A tryptophan on one strand of an acyltransferase from Solirubrobacterales is the most distinctive residue of this binding site, lying beside leucine, phenylalanine and methionine side chains. The structures here are computed, and every change in binding is a prediction rather than a measurement.

Target sequence: MDLRRRIVARRFRSSIERHVRPAAFGAYGSGTVVHPPLHAPRREDVQVGDSTYVLSGAQLLTGGSGGGSTGRITVGSGTYLGRDLTIVAHELVEIGDDVMGSDRLYLADTELIPGPDGPVPSTPRPVRIGAGVFLGTGAMVLPGVTVGARSLVAAGAVVDRDVPPNAVVAGNPARVVRRFDPGAGGWVQPARD

Starting minibinder, 88 residues: MKNFLRVIARFIKDLPEEDLAELIKKLRKTMPDKEQAEELIEKILEMRKKGDEDILDKVKFDSEENFYDNHQALSEIFTEVFAKDARR

This is the structural model for those sequences.
Amino acid sequence: MDLRRRIVARRFRSSIERHVRPAAFGAYGSGTVVHPPLHAPRREDVQVGDSTYVLSGAQLLTGGSGGGSTGRITVGSGTYLGRDLTIVAHELVEIGDDVMGSDRLYLADTELIPGPDGPVPSTPRPVRIGAGVFLGTGAMVLPGVTVGARSLVAAGAVVDRDVPPNAVVAGNPARVVRRFDPGAGGWVQPARD
Amino acid sequence: MKNFLRVIARFIKDLPEEDLAELIKKLRKTMPDKEQAEELIEKILEMRKKGDEDILDKVKFDSEENFYDNHQALSEIFTEVFAKDARR
Repeated sequence: MDLRRRIVARRFRSSIERHVRPAAFGAYGSGTVVHPPLHAPRREDVQVGDSTYVLSGAQLLTGGSGGGSTGRITVGSGTYLGRDLTIVAHELVEIGDDVMGSDRLYLADTELIPGPDGPVPSTPRPVRIGAGVFLGTGAMVLPGVTVGARSLVAAGAVVDRDVPPNAVVAGNPARVVRRFDPGAGGWVQPARD
Repeated sequence: MKNFLRVIARFIKDLPEEDLAELIKKLRKTMPDKEQAEELIEKILEMRKKGDEDILDKVKFDSEENFYDNHQALSEIFTEVFAKDARR
């Protein structure tokens, strides 16, 4: 691509990329960019740290049933979350610092369960993503799960239980497929017992 | 953007040699910008030889137009390399 094309592409991208206004959020750190469109009806329930990117198409939903009680979404500093993120937080979804999240992530602290008059939301159970975690494209983290620090959640994984720190999980349901082993010099495939 | 490379560097730094070879092969095959792929590969090898994660900070992923394309490719490559034994 020649220089003129790169200059035009940068200018065009800048003119269509508008950041969301920071004042509506519960917290919005310095150097942070949230790209439109953003669907977050209760932005006061969302806190984002410094130097964090949330790409276009995010849905950040904190309203509980009945509308009076709300959850919280917290995102740390130095974190990147890809396009079309969905977070449902009837109580808490917390994402730590230095998290690398790819496109089409789904994190929810509640799910629909059978009820007497049709499906109802379950009692929320907080979701926590530790610092330095990598979340692959289309990963889903289900209610009550803590993903330990420095772990990798493979693309398309459905995480239905806690992930220890320094682990790689994959599949649906996600299971540990690698662990960091300093004695073996790094990331190794587990010896399955 | 630098935090992105810092996260990647941590995972790659201690990758076993067989998996490193597969990572390099997939970067060449999959990344849309081949010149960028070779620059990243060069820095990955340098980082592993020197043990210095900061070396990846010198890779030019600071352009938004290149970042989106390369980020998608990297996410897919990471999954294939790190989770290749996963039963899906």

The binder meets that tryptophan, Trp187, and the surrounding surface mainly through its first and fifth helices. Each trial swaps one or more binder residues in the incumbent, the best design so far.

## Trial 1: position 84

Summary for arginine in place of Lys84: a predicted neutral change. Either side chain puts a positive charge near the target's Arg178, so any repulsion probably persists. The starting design remains the incumbent.

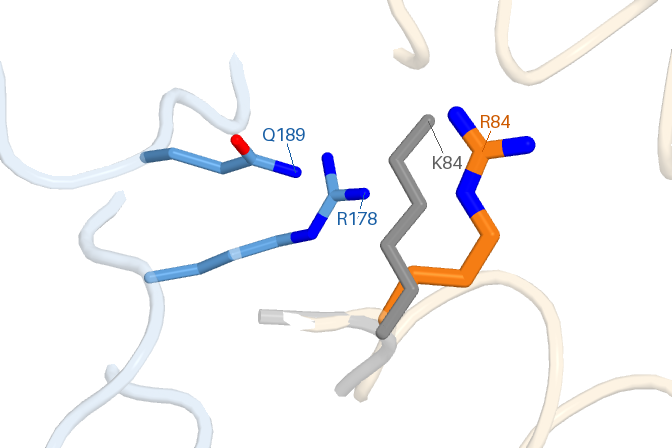
Arginine in place of Lys84 near target Arg178 and Gln189, with the old side chain gray, the new one orange and target residues blue. These views use one predicted model apiece and draw its polar contacts as dashes; the discussion ignores those that don't recur across predictions.

## Trial 2: positions 72 and 82

Serine in place of Gln72, with methionine in place of Phe82, strengthens predicted binding. Position 72, in the fifth helix, only grazes the target either way. Met82 keeps the ring's contacts with target Leu152, Val168 and Trp187, and its backbone hydrogen bond to target Arg178.

The pose shifts, moving binder Phe4 from the target's Met100 to its Tyr53 and Tyr80. Flexible methionine may permit this reseating, but neither swap is isolated. Both are carried forward.

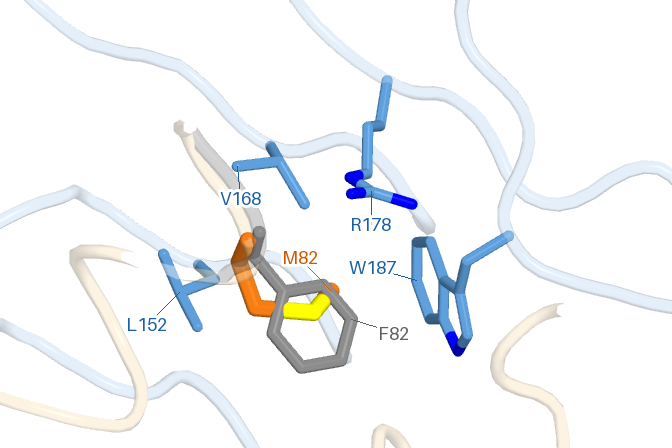
Methionine in place of Phe82, with target Leu152, Val168, Arg178 and Trp187.

## Trial 3: position 78

Here's what glycine in place of Phe78 does to this binder: it lowers predicted affinity. The ring rests on target Phe134 and Leu152, whereas glycine makes no lasting contact. Losing that hydrophobic cover is a likely cause, and glycine may also loosen the fifth helix. Phe78 stays.

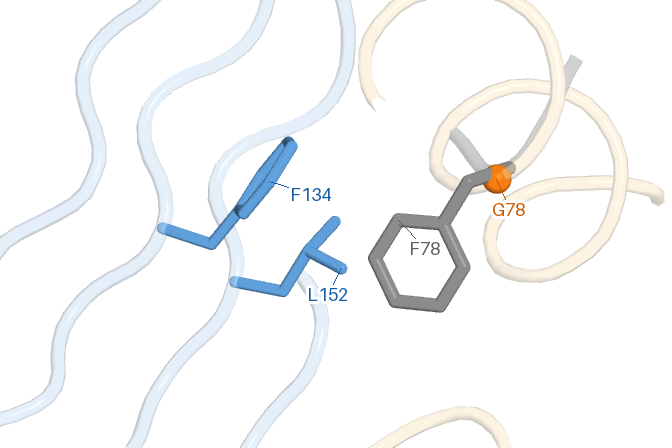
Glycine in place of Phe78, with target Phe134 and Leu152.

## Trial 4: positions 11, 62, 67 and 85

The variant with leucine in place of Phe11, lysine in place of Asp62, valine in place of Phe67 and proline in place of Asp85 is predicted to bind far less tightly than the incumbent.

In the first helix, Leu11 holds on to target Trp187 but loses Ser151 and Leu152. Val67 no longer reaches target Tyr80, and Pro85 gives up a hydrogen bond to target Gln189. Position 62 has no stable contact either way. Any of these swaps could contribute, and none is kept.

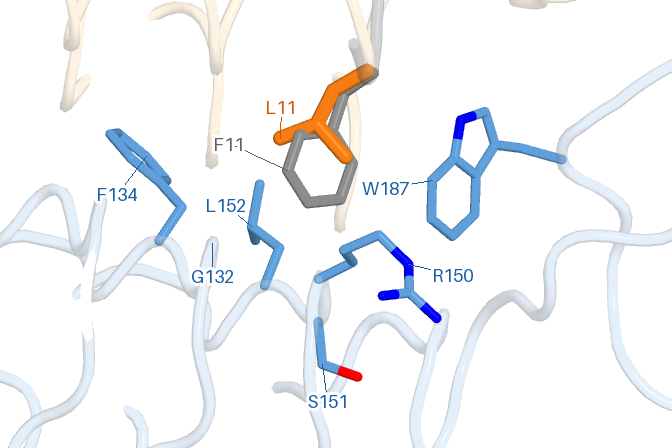
Leucine in place of Phe11, with target Phe134, Ser151, Leu152 and Trp187.

## Trial 5: position 83

As far as predicted binding goes, leucine in place of Ala83 is strongly detrimental. Alanine, late in the fifth helix, just brushes target Ala154, Ala170 and Val177. Leucine presses against the two alanines, but binder Met82 loses target Leu152, and binder Thr79 loses target Phe134. The extra bulk seems to lever its neighbours away, so Ala83 stays.

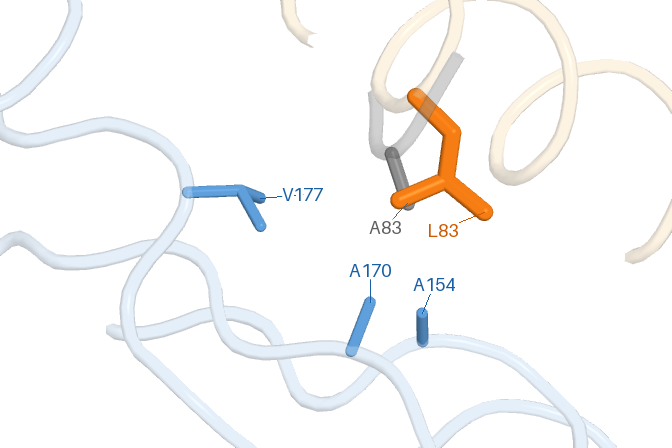
Leucine in place of Ala83, with target Ala154, Ala170 and Val177.

## Trial 6: position 68

With isoleucine in place of Tyr68, affinity is expected to increase. Tyrosine, in the fifth helix, contacts target His35 and Leu55, while isoleucine keeps only Leu55. A compact aliphatic group may suit that leucine better, though the contacts alone do not explain the gain. This variant becomes the incumbent.

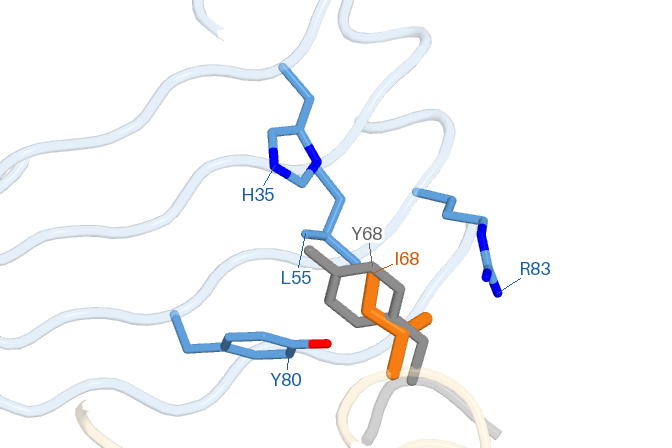
Isoleucine in place of Tyr68, with target His35, Leu55, Tyr80 and Arg83.

## Trial 7: positions 76 and 86

Summary for aspartate in place of Glu76 and proline in place of Ala86: no real change in predicted binding. The shorter acid hydrogen-bonds to target Thr137, which glutamate only skims, and Pro86, in the binder's tail, settles against target Gln189. New contacts need not bring a net gain, and the incumbent stands.

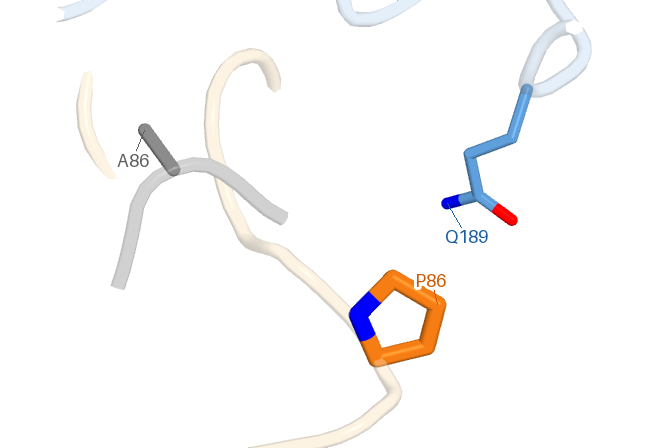
Proline in place of Ala86 near target Gln189, with the old binder laid onto the new pose.

## Trial 8: positions 2, 7, 8 and 76

Combining phenylalanine in place of Lys2, leucine in place of Val7, threonine in place of Ile8 and aspartate in place of Glu76 strengthens binding in the model.

Position 2 moves from target Gly78 to Tyr53, pairing aromatic side chains. Leu7 keeps target Asp98 and Met100 but leaves Phe134, while Thr8 keeps Phe134 and leaves Met100. Asp76 again bonds to target Thr137. Its neutral showing alongside Pro86 suggests the N-terminal swaps matter, though none can be singled out. All four are carried forward.

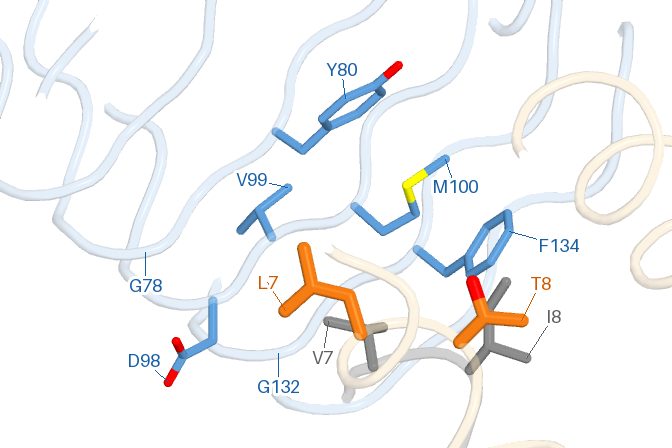
Leucine in place of Val7 and threonine in place of Ile8, with target Asp98, Met100 and Phe134.

## Trial 9: positions 75 and 86

Here's what threonine in place of Ser75 and proline in place of Ala86 do: they keep predicted affinity about level. Threonine, with its extra methyl, adds target Met100 to serine's contact with Phe134, and proline again leans on target Gln189. Both appear tolerated, but neither is adopted.

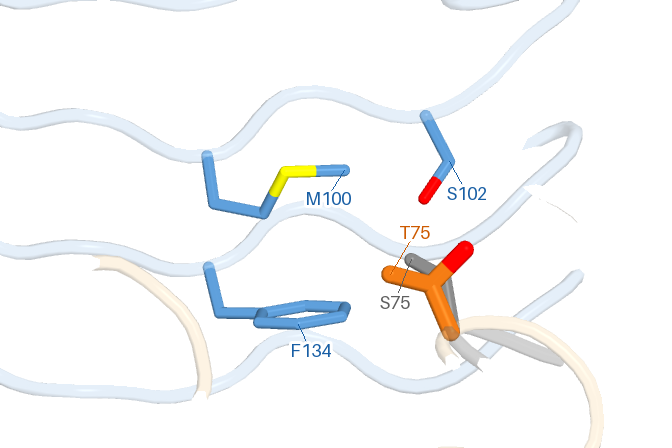
Threonine in place of Ser75, with target Met100, Ser102 and Phe134.

## Trial 10: positions 11 and 81

With leucine in place of Phe11 and leucine in place of Val81, the modelled complex binds far less tightly than the incumbent's. Position 81 keeps its backbone hydrogen bond to target Arg178. Leu11, however, reaches only target Phe134 and Trp187, where the ring also covers Arg150, Ser151 and Leu152. Binder Asp14 and Pro16 lose their hold on Trp187 too. Position 11 is the likelier cause, and both swaps are dropped.

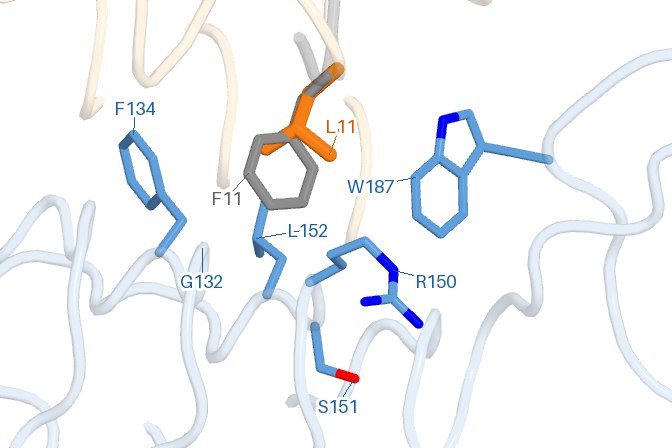
Leucine in place of Phe11, with target Phe134, Arg150, Ser151, Leu152 and Trp187.

## Trial 11: positions 4 and 11

For predicted binding, histidine in place of Phe4 with leucine in place of Phe11 is highly detrimental. His4, in the N-terminal loop, keeps target Tyr80 but trades Tyr53 for Met100. Leu11 loses the same contacts as before. Its recurrence in steep declines suggests that this hollow needs a broad ring, although it is never tested alone. The incumbent holds.

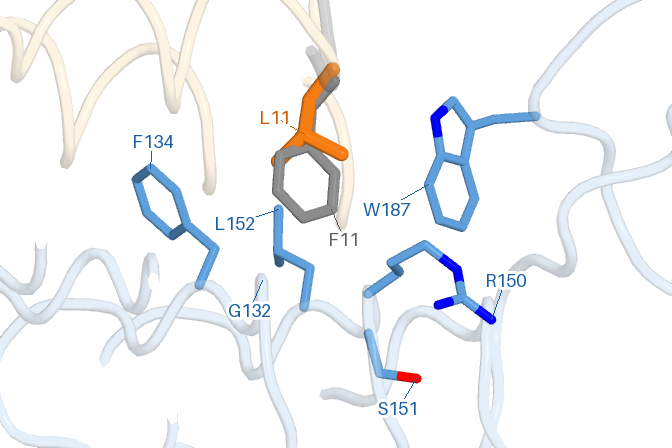
Leucine in place of Phe11, beside target Phe134, Leu152 and Trp187.

## Trial 12: positions 57 and 86

Given alanine in place of Asp57 and proline in place of Ala86, modelled affinity will probably decrease sharply. Pro86 touches target Arg178 and Gln189, while position 57, in the fourth helix, makes no lasting contact in either form. Because proline appears in two neutral trials, suspicion falls on losing Asp57, perhaps through an effect on the binder's fold. The contacts leave this unresolved, and neither swap is kept.

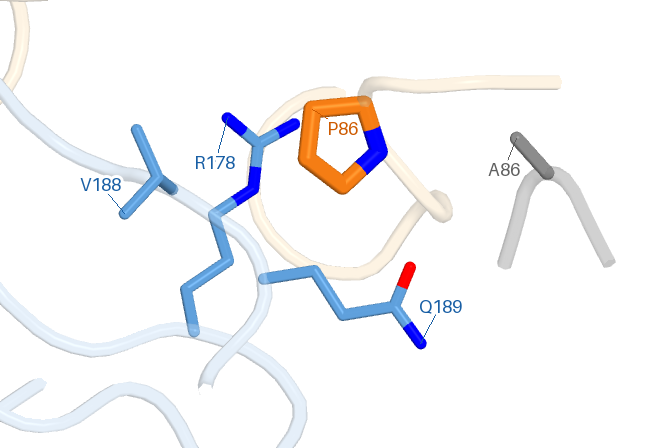
Proline in place of Ala86 near target Arg178, Val188 and Gln189, with the old binder laid onto the new pose.

## Trial 13: positions 8 and 65

Summary for valine in place of Thr8 and glutamine in place of Glu65: a large predicted setback. Valine meets target Phe134 just as threonine does, and position 65 has no settled contact before or after. Elsewhere, binder Phe4 leaves target Tyr53 and binder Thr79 leaves target Leu152. The local contacts offer no clear reason, and the incumbent is retained.

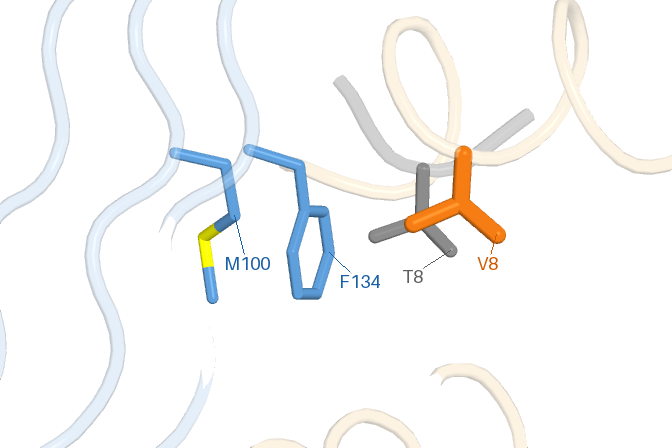
Valine in place of Thr8, with target Met100 and Phe134.

## Trial 14: positions 6, 11, 72 and 82

Together, lysine in place of Arg6, isoleucine in place of Phe11, alanine in place of Ser72 and arginine in place of Met82 greatly weaken predicted binding. The variant cannot be placed reliably, so its contacts are unknown. In the incumbent, Arg6 forms a salt bridge with target Asp98, Ser72 is peripheral, and Phe11 and Met82 both lie against target Leu152 and Trp187. Removing a ring and adding a charge at that oily patch plausibly disrupts it. The set is discarded.

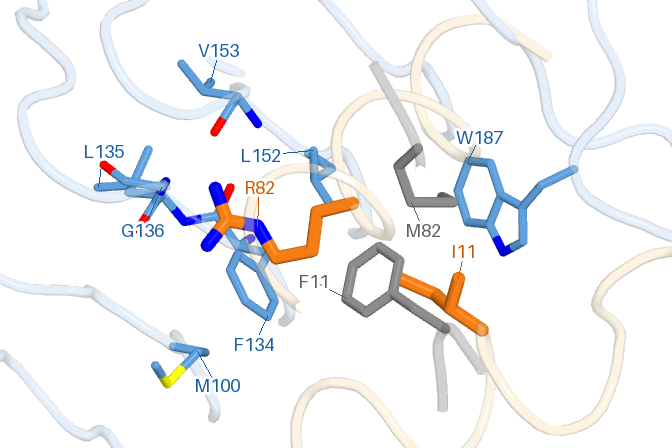
Arginine in place of Met82 and isoleucine in place of Phe11 near target Phe134, Leu152 and Trp187, with the variant laid onto the incumbent's pose.

## Trial 15: positions 2, 76, 78 and 87

Here's what lysine in place of Phe2, glutamate in place of Asp76, leucine in place of Phe78 and lysine in place of Arg87 do: they leave predicted affinity about the same. Lys2 only brushes target Tyr53, Glu76 loses the bond to target Thr137, and Lys87 lets go of target Arg192. Leu78, unlike glycine, preserves contact with target Phe134 and Leu152, suggesting that hydrophobic bulk suffices there. The incumbent is unchanged.

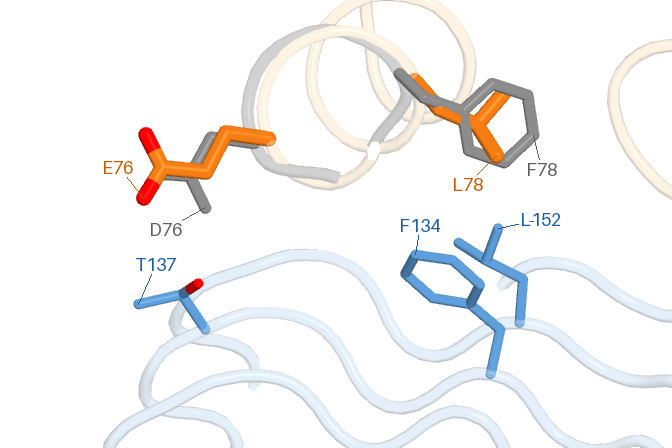
Leucine in place of Phe78 and glutamate in place of Asp76, with target Phe134, Thr137 and Leu152.

## What the target wants

The best design comes from trial 8. It carries Phe2, Leu7, Thr8, Ile68, Ser72, Asp76 and Met82, has a confidently modelled interface, and is predicted to bind far better than the start.

Final sequence: MFNFLRLTARFIKDLPEEDLAELIKKLRKTMPDKEQAEELIEKILEMRKKGDEDILDKVKFDSEENFIDNHSALSDIFTEVMAKDARR

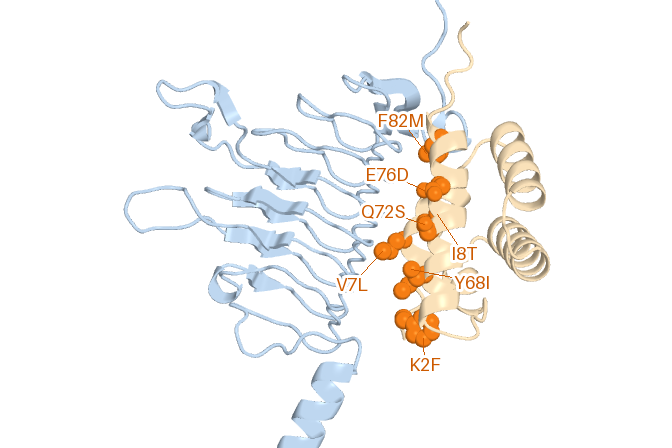
The final complex, target pale blue and binder pale orange, with side chains that differ from the start as orange spheres.

The predictions favor hydrophobic coverage of the target's Phe134, Leu152 and Trp187. On the binder, that means phenylalanine at 11, phenylalanine or leucine at 78, and a nonpolar residue such as methionine at 82, followed by a small alanine at 83. Isoleucine is preferred to tyrosine at 68, against target Leu55. The best design also sets Phe4 and Phe67 against target Tyr80 and pairs Arg6 with target Asp98, though these are not tested singly. Positions 2, 75, 76, 84 and 87 appear more forgiving.

The predictions argue against glycine at 78, bulk at 83 and, less directly, aliphatic residues at 11 or charge at 82. They also counsel care with Thr8, Asp57 and Glu65, since even conservative swaps, or swaps with no target contact, can accompany large predicted losses.